# Reading the interface between a nanobody and a BlaI family regulator

The starting design is a nanobody (VHH) modelled against a BlaI family transcriptional regulator from the Bacteroidota/Chlorobiota group. Structures and outcomes here are all computed, so every verdict on binding is a prediction rather than a measurement.

Target: MRNPLTPLGGTEMEVLRHVWALGRATVREVHDRIQSDRRLAYTTVMTVMKNLAEKDYLAYERDGQTYVYTAKRRPEDVRGSVLSGILDKVFGGDPASLVQTLVDADLSDADRQRLRAIVDGFDAPEASGAPDPSDDA

Starting nanobody: QVQLQESGGGLVQAGGSLRLSCVASGRTISSDLMVWFRQAPGKERKFVAAIYRSGTNYAESVKGRFTISRDNAKNTVHLQMNSLKPEDTAVYYCHSFDFSNVAQYWGKGTQVTVSS

Predicted structure:
């Protein structure tokens, strides 16, 4: 069982997506990219990046006089953790209930396929080659 | 910029009814998974009800008494709470999950107190 990642709000996800796009990112670089879409204070971006590091989404290191941030989590890891949390908290850990509710909705084919893959991965053990699981794992 | 604002909480006697509302601003929530959670003092936050488009799911403890609904024109989700019991006493939180951006939003909560 994995510990779920701390949930992120929209601004936190927006900042994290820019770090993913940049690979290695300073606060200034992330701020510059966000400003192309909307106004957000530099100090807000700085605070969000520090908070993301505290929440184990980013690491940082010194490069001269500047801190450079890198992502500790891949986009698919974050998406999987969030969906696993929803499965547990909202659907009682029952993948069939989750799929039923979301299939009744008007989802895109891509979203359905991604959801199916997460549900299938939830049931698949990562253990190396133990060929004798119980039939209710 | 995105805000969820709950309202409709208060003090009510057992057997009574309340209707909670959660109004969103800063984004359209019509395609979000909307969830009500509640948290009693000293307890962890627990699932109450969820709505995704027309699909709904309820915690067993509220099934048949609570109804979640959505008013997309007003960017609002409601929780109709009937036959209230003292054990329904909690802070009720509105929660939004945006599947497209993998982002979550929380309201600040509204207190519901059910007296015997």
């Amino acid at each position: 069982m994995r510990n779920p990642l701390t949930p992120l709000g929209g601004t936190e996800m927006e900042v994290l997506r820019h770090v993913w796009a940049l690979g290695r990112a300073t606060v200034r670089e992330v701020h510059d990219r966000i400003q192309s879409d909307r106004r957000l204070a530099y100090t807000t971006v700085m605070t969000v990046m520090k908070n993301l590091a505290e929440k184990d989404y980013l690491a940082y290191e010194r490069d001269g006089q500047t801190y450079v941030y890198t992502a500790k989590r891949r986009p698919e890891d974050v998406r999987g953790s969030v969906l696993s949390g929803i499965l547990d908290k909202v659907f009682g850990g029952d993948p069939a209930s989750l799929v039923q509710t979301l299939v009744d909705a008007d989802l895109s084919d891509a979203d359905r396929q991604r959801l199916r893959a997460i549900v299938d991965g939830f049931d698949a053990p990562e253990a190396s080659g133990a060929p004798d699981p119980s039939d209710d794992a | 910029q995105v805000q969820l604002q709950e309202s409709g909480g208060g003090l009510v006697q057992a057997g009574g009814s309340l209707r909670l509302s959660c109004v969103a601003s800063g984004r359209t929530i019509s395609s979000d998974l909307m969830v009500w959670f509640r948290q009693a003092p000293g307890k962890e936050r627990k699932f109450v009800a969820a709505i995704y488009r027309s699909g709904t799911n309820y915690a067993e403890s509220v099934k048949g008494r609570f109804t979640i609904s959505r008013d997309n024109a007003k960017n609002t989700v409601h929780l109709q709470m009937n036959s209230l019991k003292p054990e329904d006493t909690a802070v009720y939180y509105c929660h939004s999950f945006d599947f497209s951006n993998v982002a979550q939003y929380w309201g600040k909560g509204t207190q519901v107190t059910v007296s015997s």

Numbering runs sequentially along each chain, not by an antibody scheme. The binder's Leu33 and Val35 (CDR1), Phe47 (framework) and Phe97 (CDR3) cover the target's helical Ile86 and Val90. CDR2 lies along target residues Phe91, Leu102 and the Ala105–Leu107 loop, while CDR3 reaches Arg17, Arg79, Val82, Leu83 and the Pro7–Gly10 stretch. Each mutant is built on and compared with the current lead, initially this design.

## 1. Arg53Ser + Ala103Asp

This mutant comes out behind in the prediction, without a reliable pose. In CDR2, Arg53 lies against target Ala105 and Asp106, hydrogen-bonding to the latter's backbone. CDR3's Ala103 only grazes target Leu8–Gly10 and Met13. Serine's short reach or aspartate's charge could be responsible.

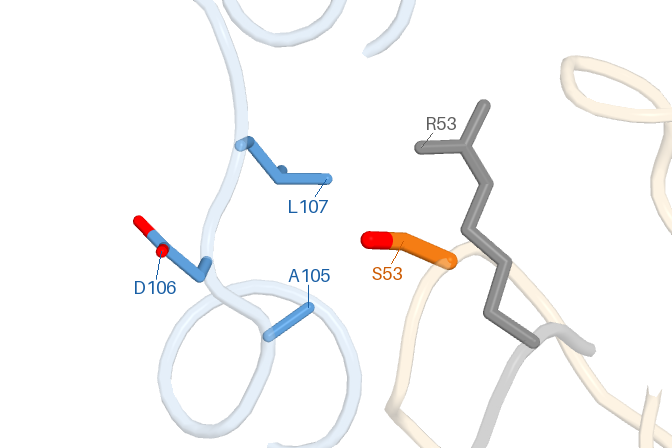
Arg53Ser near target Ala105, Asp106 and Leu107, with the old side chain gray, the new one orange and target residues blue. Throughout, dashed lines are the polar contacts of just the one model drawn; the description keeps to bonds found in a majority of the models.

## 2. Ser54Tyr + Gln104Phe

The prediction puts this pair far behind. CDR2's Ser54 skims target Asp104, while CDR3's Gln104 rests on target Pro7 and pairs backbones with Leu8. Either aromatic ring may be hard to accommodate, but the mutant's placement is too uncertain to tell.

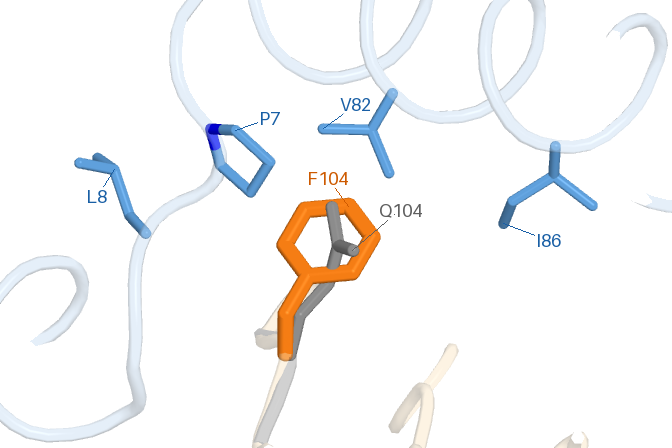
Gln104Phe, overlaid on the earlier pose, with target Pro7, Leu8, Val82 and Ile86.

## 3. Ser54Asp + Thr56Ser

These CDR2 substitutions come out behind, again with no dependable pose. The original Ser54 and Thr56 only brush target Asp104 and Thr101, respectively. Repulsion between neighboring carboxylates is a plausible, untested explanation.

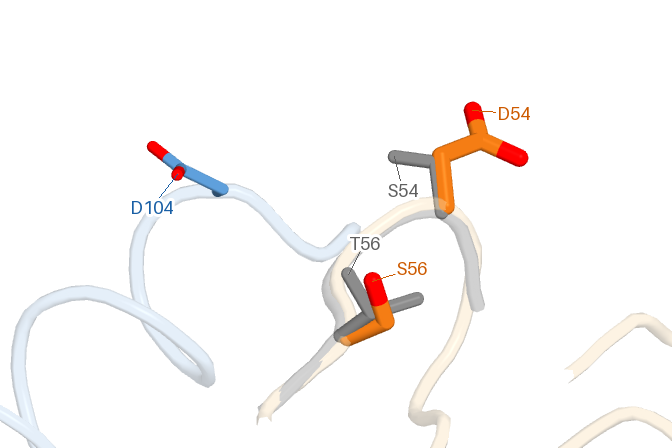
Ser54Asp + Thr56Ser, overlaid on the earlier pose, near target Asp104.

## 4. Arg53Ser + Asn57Tyr

This combination trails in the prediction and cannot be placed confidently. Besides shortening Arg53, it replaces CDR2's Asn57, which touches target Phe91 and hydrogen-bonds to the Val90 backbone. Both mutants containing Ser53 fall behind, though neither isolates it.

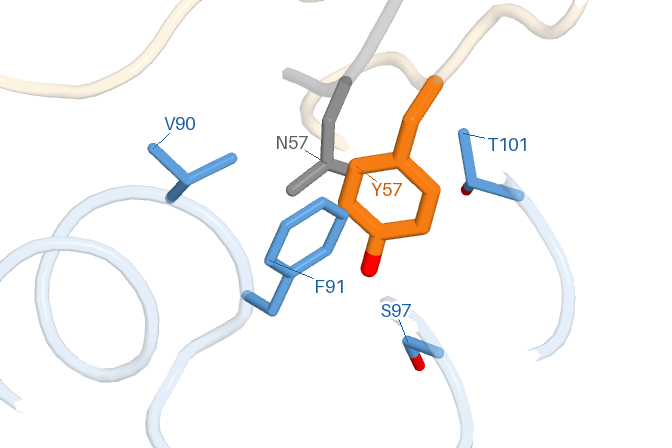
Asn57Tyr among target Val90, Phe91, Ser97 and Thr101.

## 5. Val102Met

Val102Met comes out far ahead in the prediction and becomes the current lead. Like valine, this CDR3 methionine sits against the target's helical Arg79 and Val82. Elsewhere, binder Tyr52 loses target Leu107 and binder Phe99 loses Leu83. The contacts don't explain the gain, though a longer, flexible hydrophobic chain may fit the helix surface better.

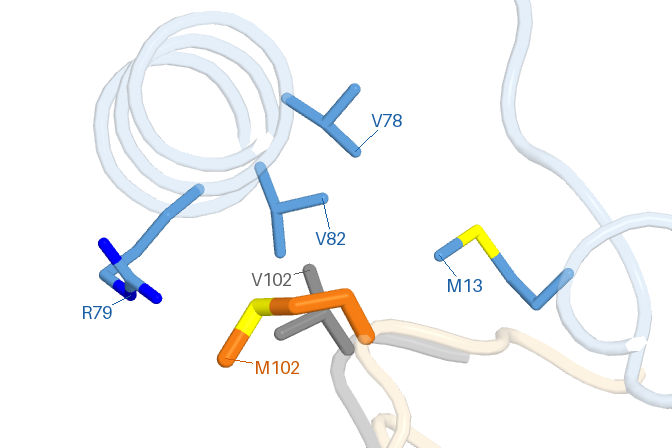
Val102Met with target Met13, Val78, Arg79 and Val82.

## 6. Gly55Arg

The prediction comes out about level, so glycine stays. CDR2's Gly55 hardly meets the target, whereas arginine lies across Gln100, Thr101 and Asp104 and hydrogen-bonds to the Gln100 backbone. Binder Phe99 gains target Leu102, but Ser54 loses the bond it makes to the target's Asp104 backbone in the lead. These changes may cancel.

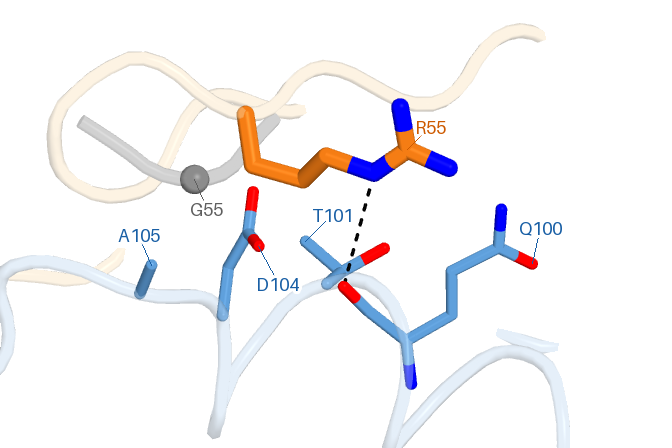
Gly55Arg beside target Gln100, Thr101, Asp104 and Ala105.

## 7. Ser54Arg + Gly55Leu + Asn57Glu

This CDR2 triple falls behind in the prediction. Leu55 reaches target Thr101, but Arg54 trades the Asp104 backbone bond for a glancing contact with Asp106. Glu57 keeps target Phe91 while losing asparagine's bonds to Ser97 and the Val90 backbone. That may matter, since a carboxylate cannot donate a hydrogen bond to a backbone carbonyl.

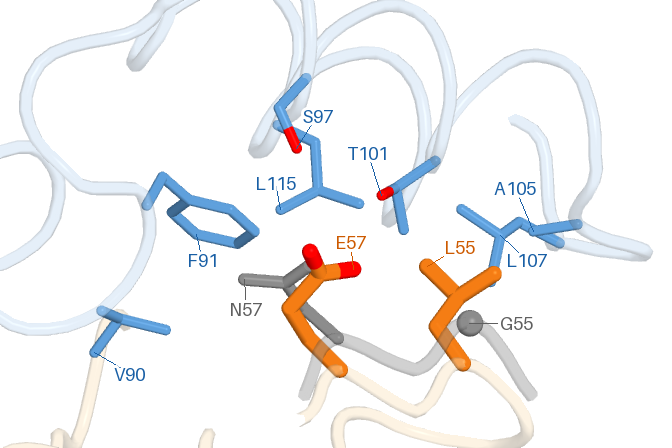
Asn57Glu + Gly55Leu, with target residues including Val90, Phe91, Ser97 and Thr101.

## 8. Tyr52Gly + Phe99Arg

Here the prediction drops far behind, and no trustworthy pose emerges. In the lead, CDR2's Tyr52 covers target Leu102 and Ala105, and CDR3's Phe99 meets Ile86. Removing one ring and replacing the other with a charge probably leaves hydrophobic surface poorly matched.

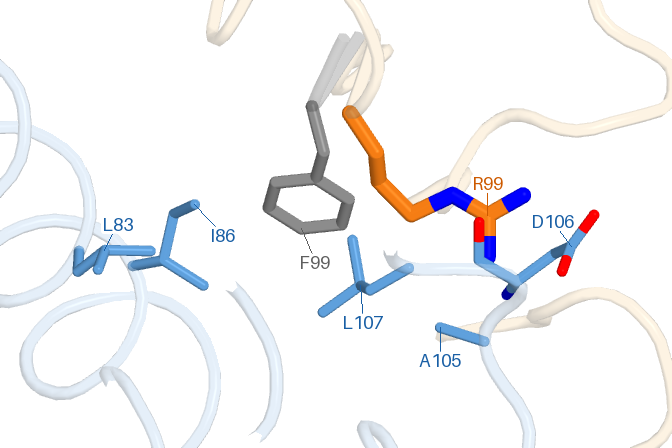
Phe99Arg near target Leu83, Ile86 and Ala105–Leu107.

## 9. Ser54Arg

Alone, Ser54Arg makes essentially no difference to the prediction and is not kept. A salt bridge to target Asp106 replaces serine's bond to the Asp104 backbone, apparently an even exchange. This points toward the other substitutions, or the combination, as the trouble in mutant 7.

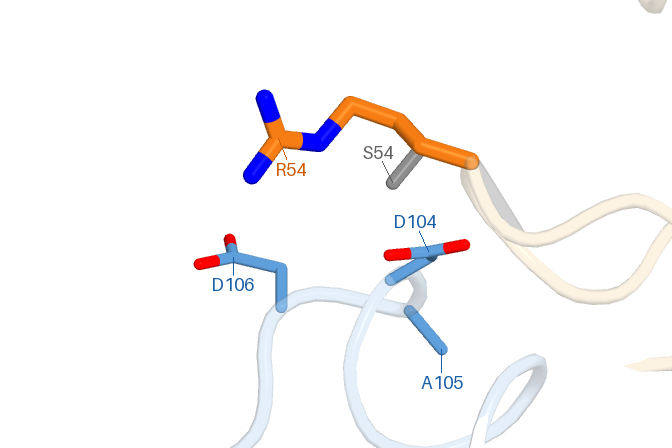
Ser54Arg beside target Asp104, Ala105 and Asp106.

## 10. Leu33Val + Tyr105Ser

The pair comes out behind in the prediction. Val33 in CDR1 still touches target Ile86, while Ser105 in CDR3 gives up tyrosine's contact with Gly10. Binder Tyr52 and Phe99 pick up target Thr101 and Leu83, respectively, but perhaps too little to offset two smaller side chains.

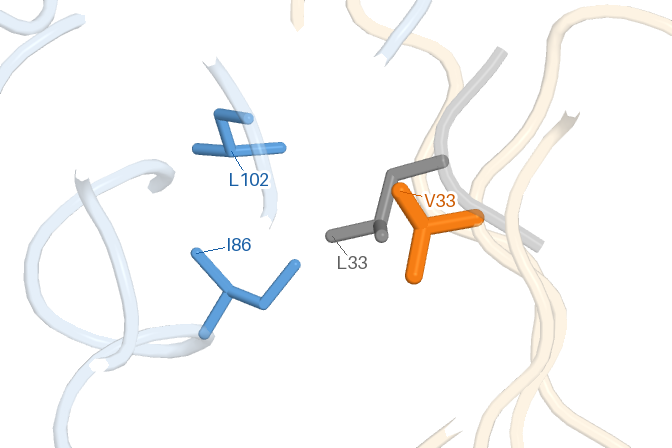
Leu33Val with target Ile86 and Leu102.

## 11. Arg53Tyr + Phe99Val + Tyr105Gln

This mutant comes out ahead in the prediction, and all three substitutions enter the current lead. Tyr53 keeps target Ala105, adds Leu107 and hydrogen-bonds to Asp111. Val99 meets target Ile118 instead of Ile86, and Gln105 lets go of Gly10. Binder Met102 gains target Leu83 and Ser54 bonds to the Ala105 backbone, which Tyr52 no longer touches. Broader coverage of the target's C-terminal region may help, but no substitution can take sole credit.

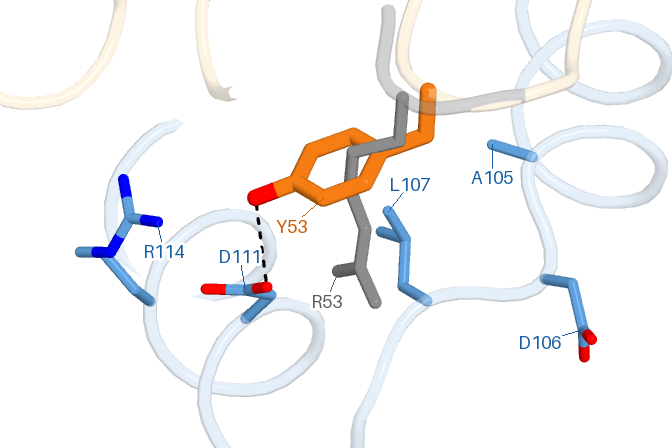
Arg53Tyr with target Ala105–Leu107, Asp111 and Arg114.

## 12. Tyr52Arg + Tyr53Arg

The two arginines move ahead in the prediction and become the current lead. The pose shifts. Position 52 leaves target Leu102 and Leu107 for Gln100, Thr101 and a salt bridge with Asp104. Position 53, arginine once more, leaves Ala105, Leu107 and Asp111 to lie against Asp104 and bond to its backbone.

Binder Ser54 exchanges its bonds to the target backbone for one from its own backbone to Asp104, and Leu33 moves from target Ile86 to Phe91 and Thr101. Positive charge gathered around the acidic Asp104 plausibly favors this arrangement.

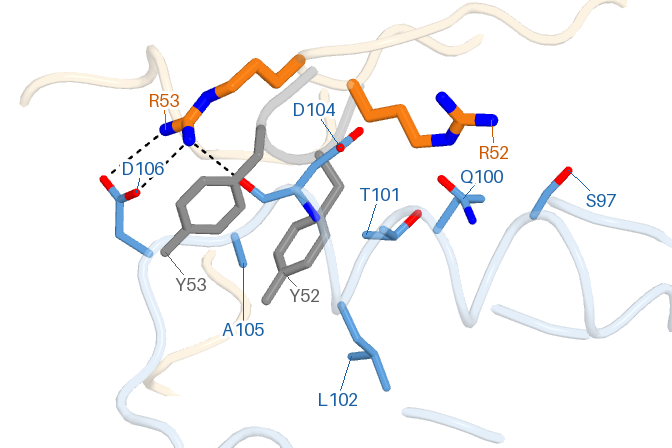
Tyr52Arg + Tyr53Arg, with target residues including Gln100, Thr101, Asp104 and Asp106.

## 13. Val99Asn

This single substitution lands far behind in the prediction. In the shifted pose, Val99 nestles against target Ala105 and Leu107, whereas asparagine touches Leu102 instead. Binder Arg52, Asn57 and Met102 also lose contacts with target Asp104, Ser97 and Leu115, respectively. A polar amide probably suits this greasy patch poorly and unsettles the wider interface.

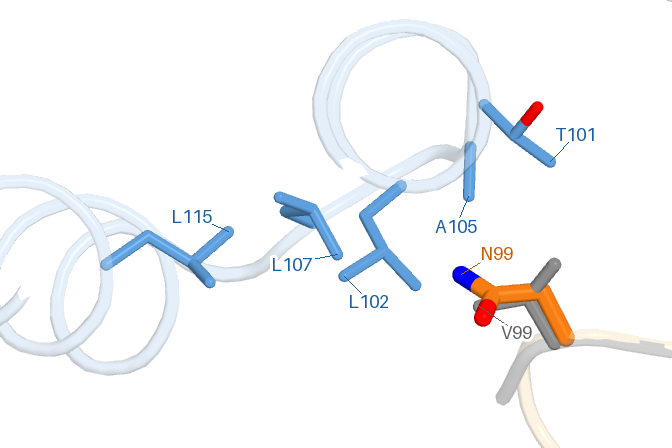
Val99Asn among target Thr101, Leu102, Ala105, Leu107 and Leu115.

## 14. Arg52Ser + Gly55Tyr

The prediction leaves this mutant far behind. Ser52 hydrogen-bonds to target Asp104 but lacks arginine's salt bridge and its reach to Gln100 and Thr101. Unlike glycine, Tyr55 touches target Gln100 and bonds to Ser97, while binder Asn57 switches from Ser97 to the Val90 backbone. Met102 loses target Leu115. The new hydrogen bonds seem a poor replacement for the charge pair, although tyrosine's bulk could contribute.

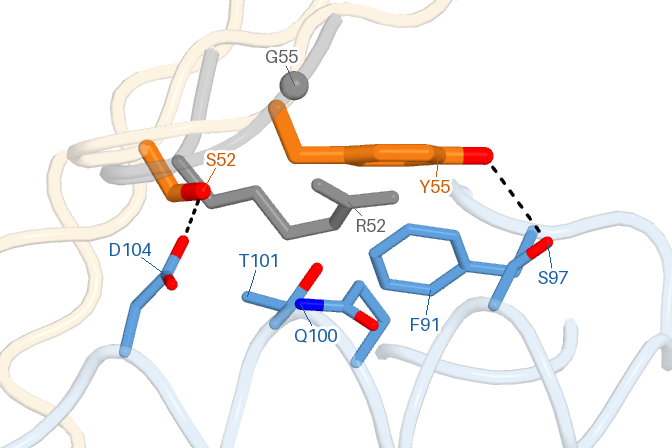
Arg52Ser + Gly55Tyr with target Phe91, Ser97, Gln100, Thr101 and Asp104.

## 15. Arg52Tyr + Gln104Glu

This pair also comes out far behind. Binder Glu104 preserves glutamine's contacts with target Pro7 and Leu8. Tyr52, however, abandons the salt bridge for Leu102 and Ala105, and the pose shifts, returning binder Leu33 to target Ile86 and Arg53 to Ala105. Losing Arg52 looks the likelier cause, but glutamate's charge is not ruled out.

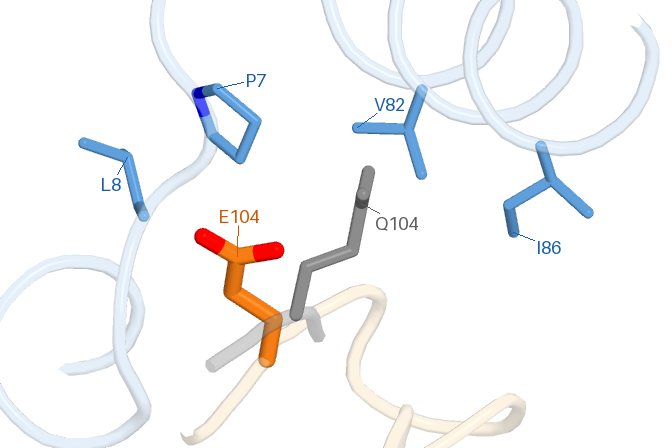
Gln104Glu with target Pro7, Leu8, Val82 and Ile86.

## 16. Val35Ile + Arg53Glu + Ser100Asp

These substitutions finish far behind in the prediction. Ile35 retains valine's contact with target Val90, but Glu53 loses arginine's hold on Asp104. CDR3's Asp100 makes no lasting contact where serine grazed target Asp106 and Leu107. Binder Arg52 slips from its position against Gln100 and Asp104 to bond with the Thr101 and Leu102 backbones. Repulsion from the target's aspartates is a reasonable inference.

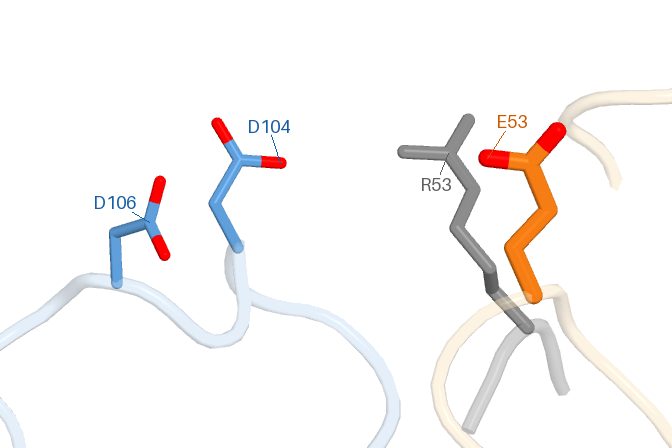
Arg53Glu near target Asp104 and Asp106.

## The final design and what the target favors

The best design is mutant 12, far ahead of the start and with a confidently predicted interface. Its net changes are Tyr52Arg + Phe99Val + Val102Met + Tyr105Gln.

Final nanobody: QVQLQESGGGLVQAGGSLRLSCVASGRTISSDLMVWFRQAPGKERKFVAAIRRSGTNYAESVKGRFTISRDNAKNTVHLQMNSLKPEDTAVYYCHSFDVSNMAQQWGKGTQVTVSS

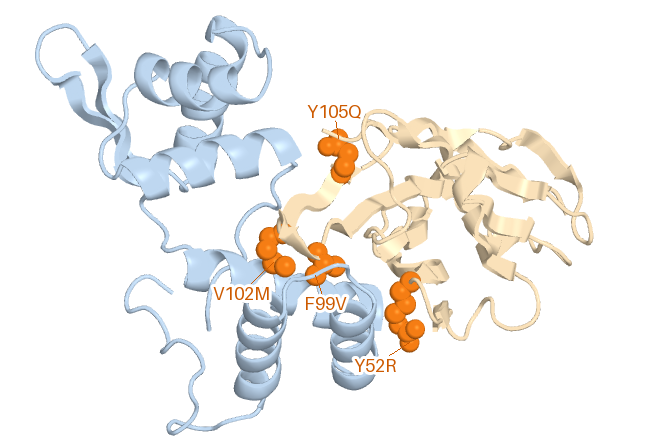
The whole final complex, with the target pale blue, the binder pale orange and side chains that differ from the start as orange spheres.

The predictions favor hydrophobic coverage of the target's helices. Binder Met102, the clearest individual gain, spans target Arg79, Val82, Leu83 and Leu115. Leu33, Val35, Phe47 and Phe97 cover the surface from target Val82 to Phe91, and position 99 suits a nonpolar side chain such as valine against Ala105 and Leu107.

Around target Asp104, they favor arginines at binder positions 52 and 53, supported by Ser54. The final model also has hydrogen bonds from binder Asn57 to target Ser97, Asn101 to Arg17 and Gln104 to the Leu8 backbone, though none is tested alone.

The predictions argue against a polar residue at binder position 99 and, on evidence from combined substitutions, against shrinking positions 52 and 53 or adding acids near target Asp104 and Asp106. Positive charge needs the right placement, since arginine at binder position 54 or 55 adds contacts without a predicted gain.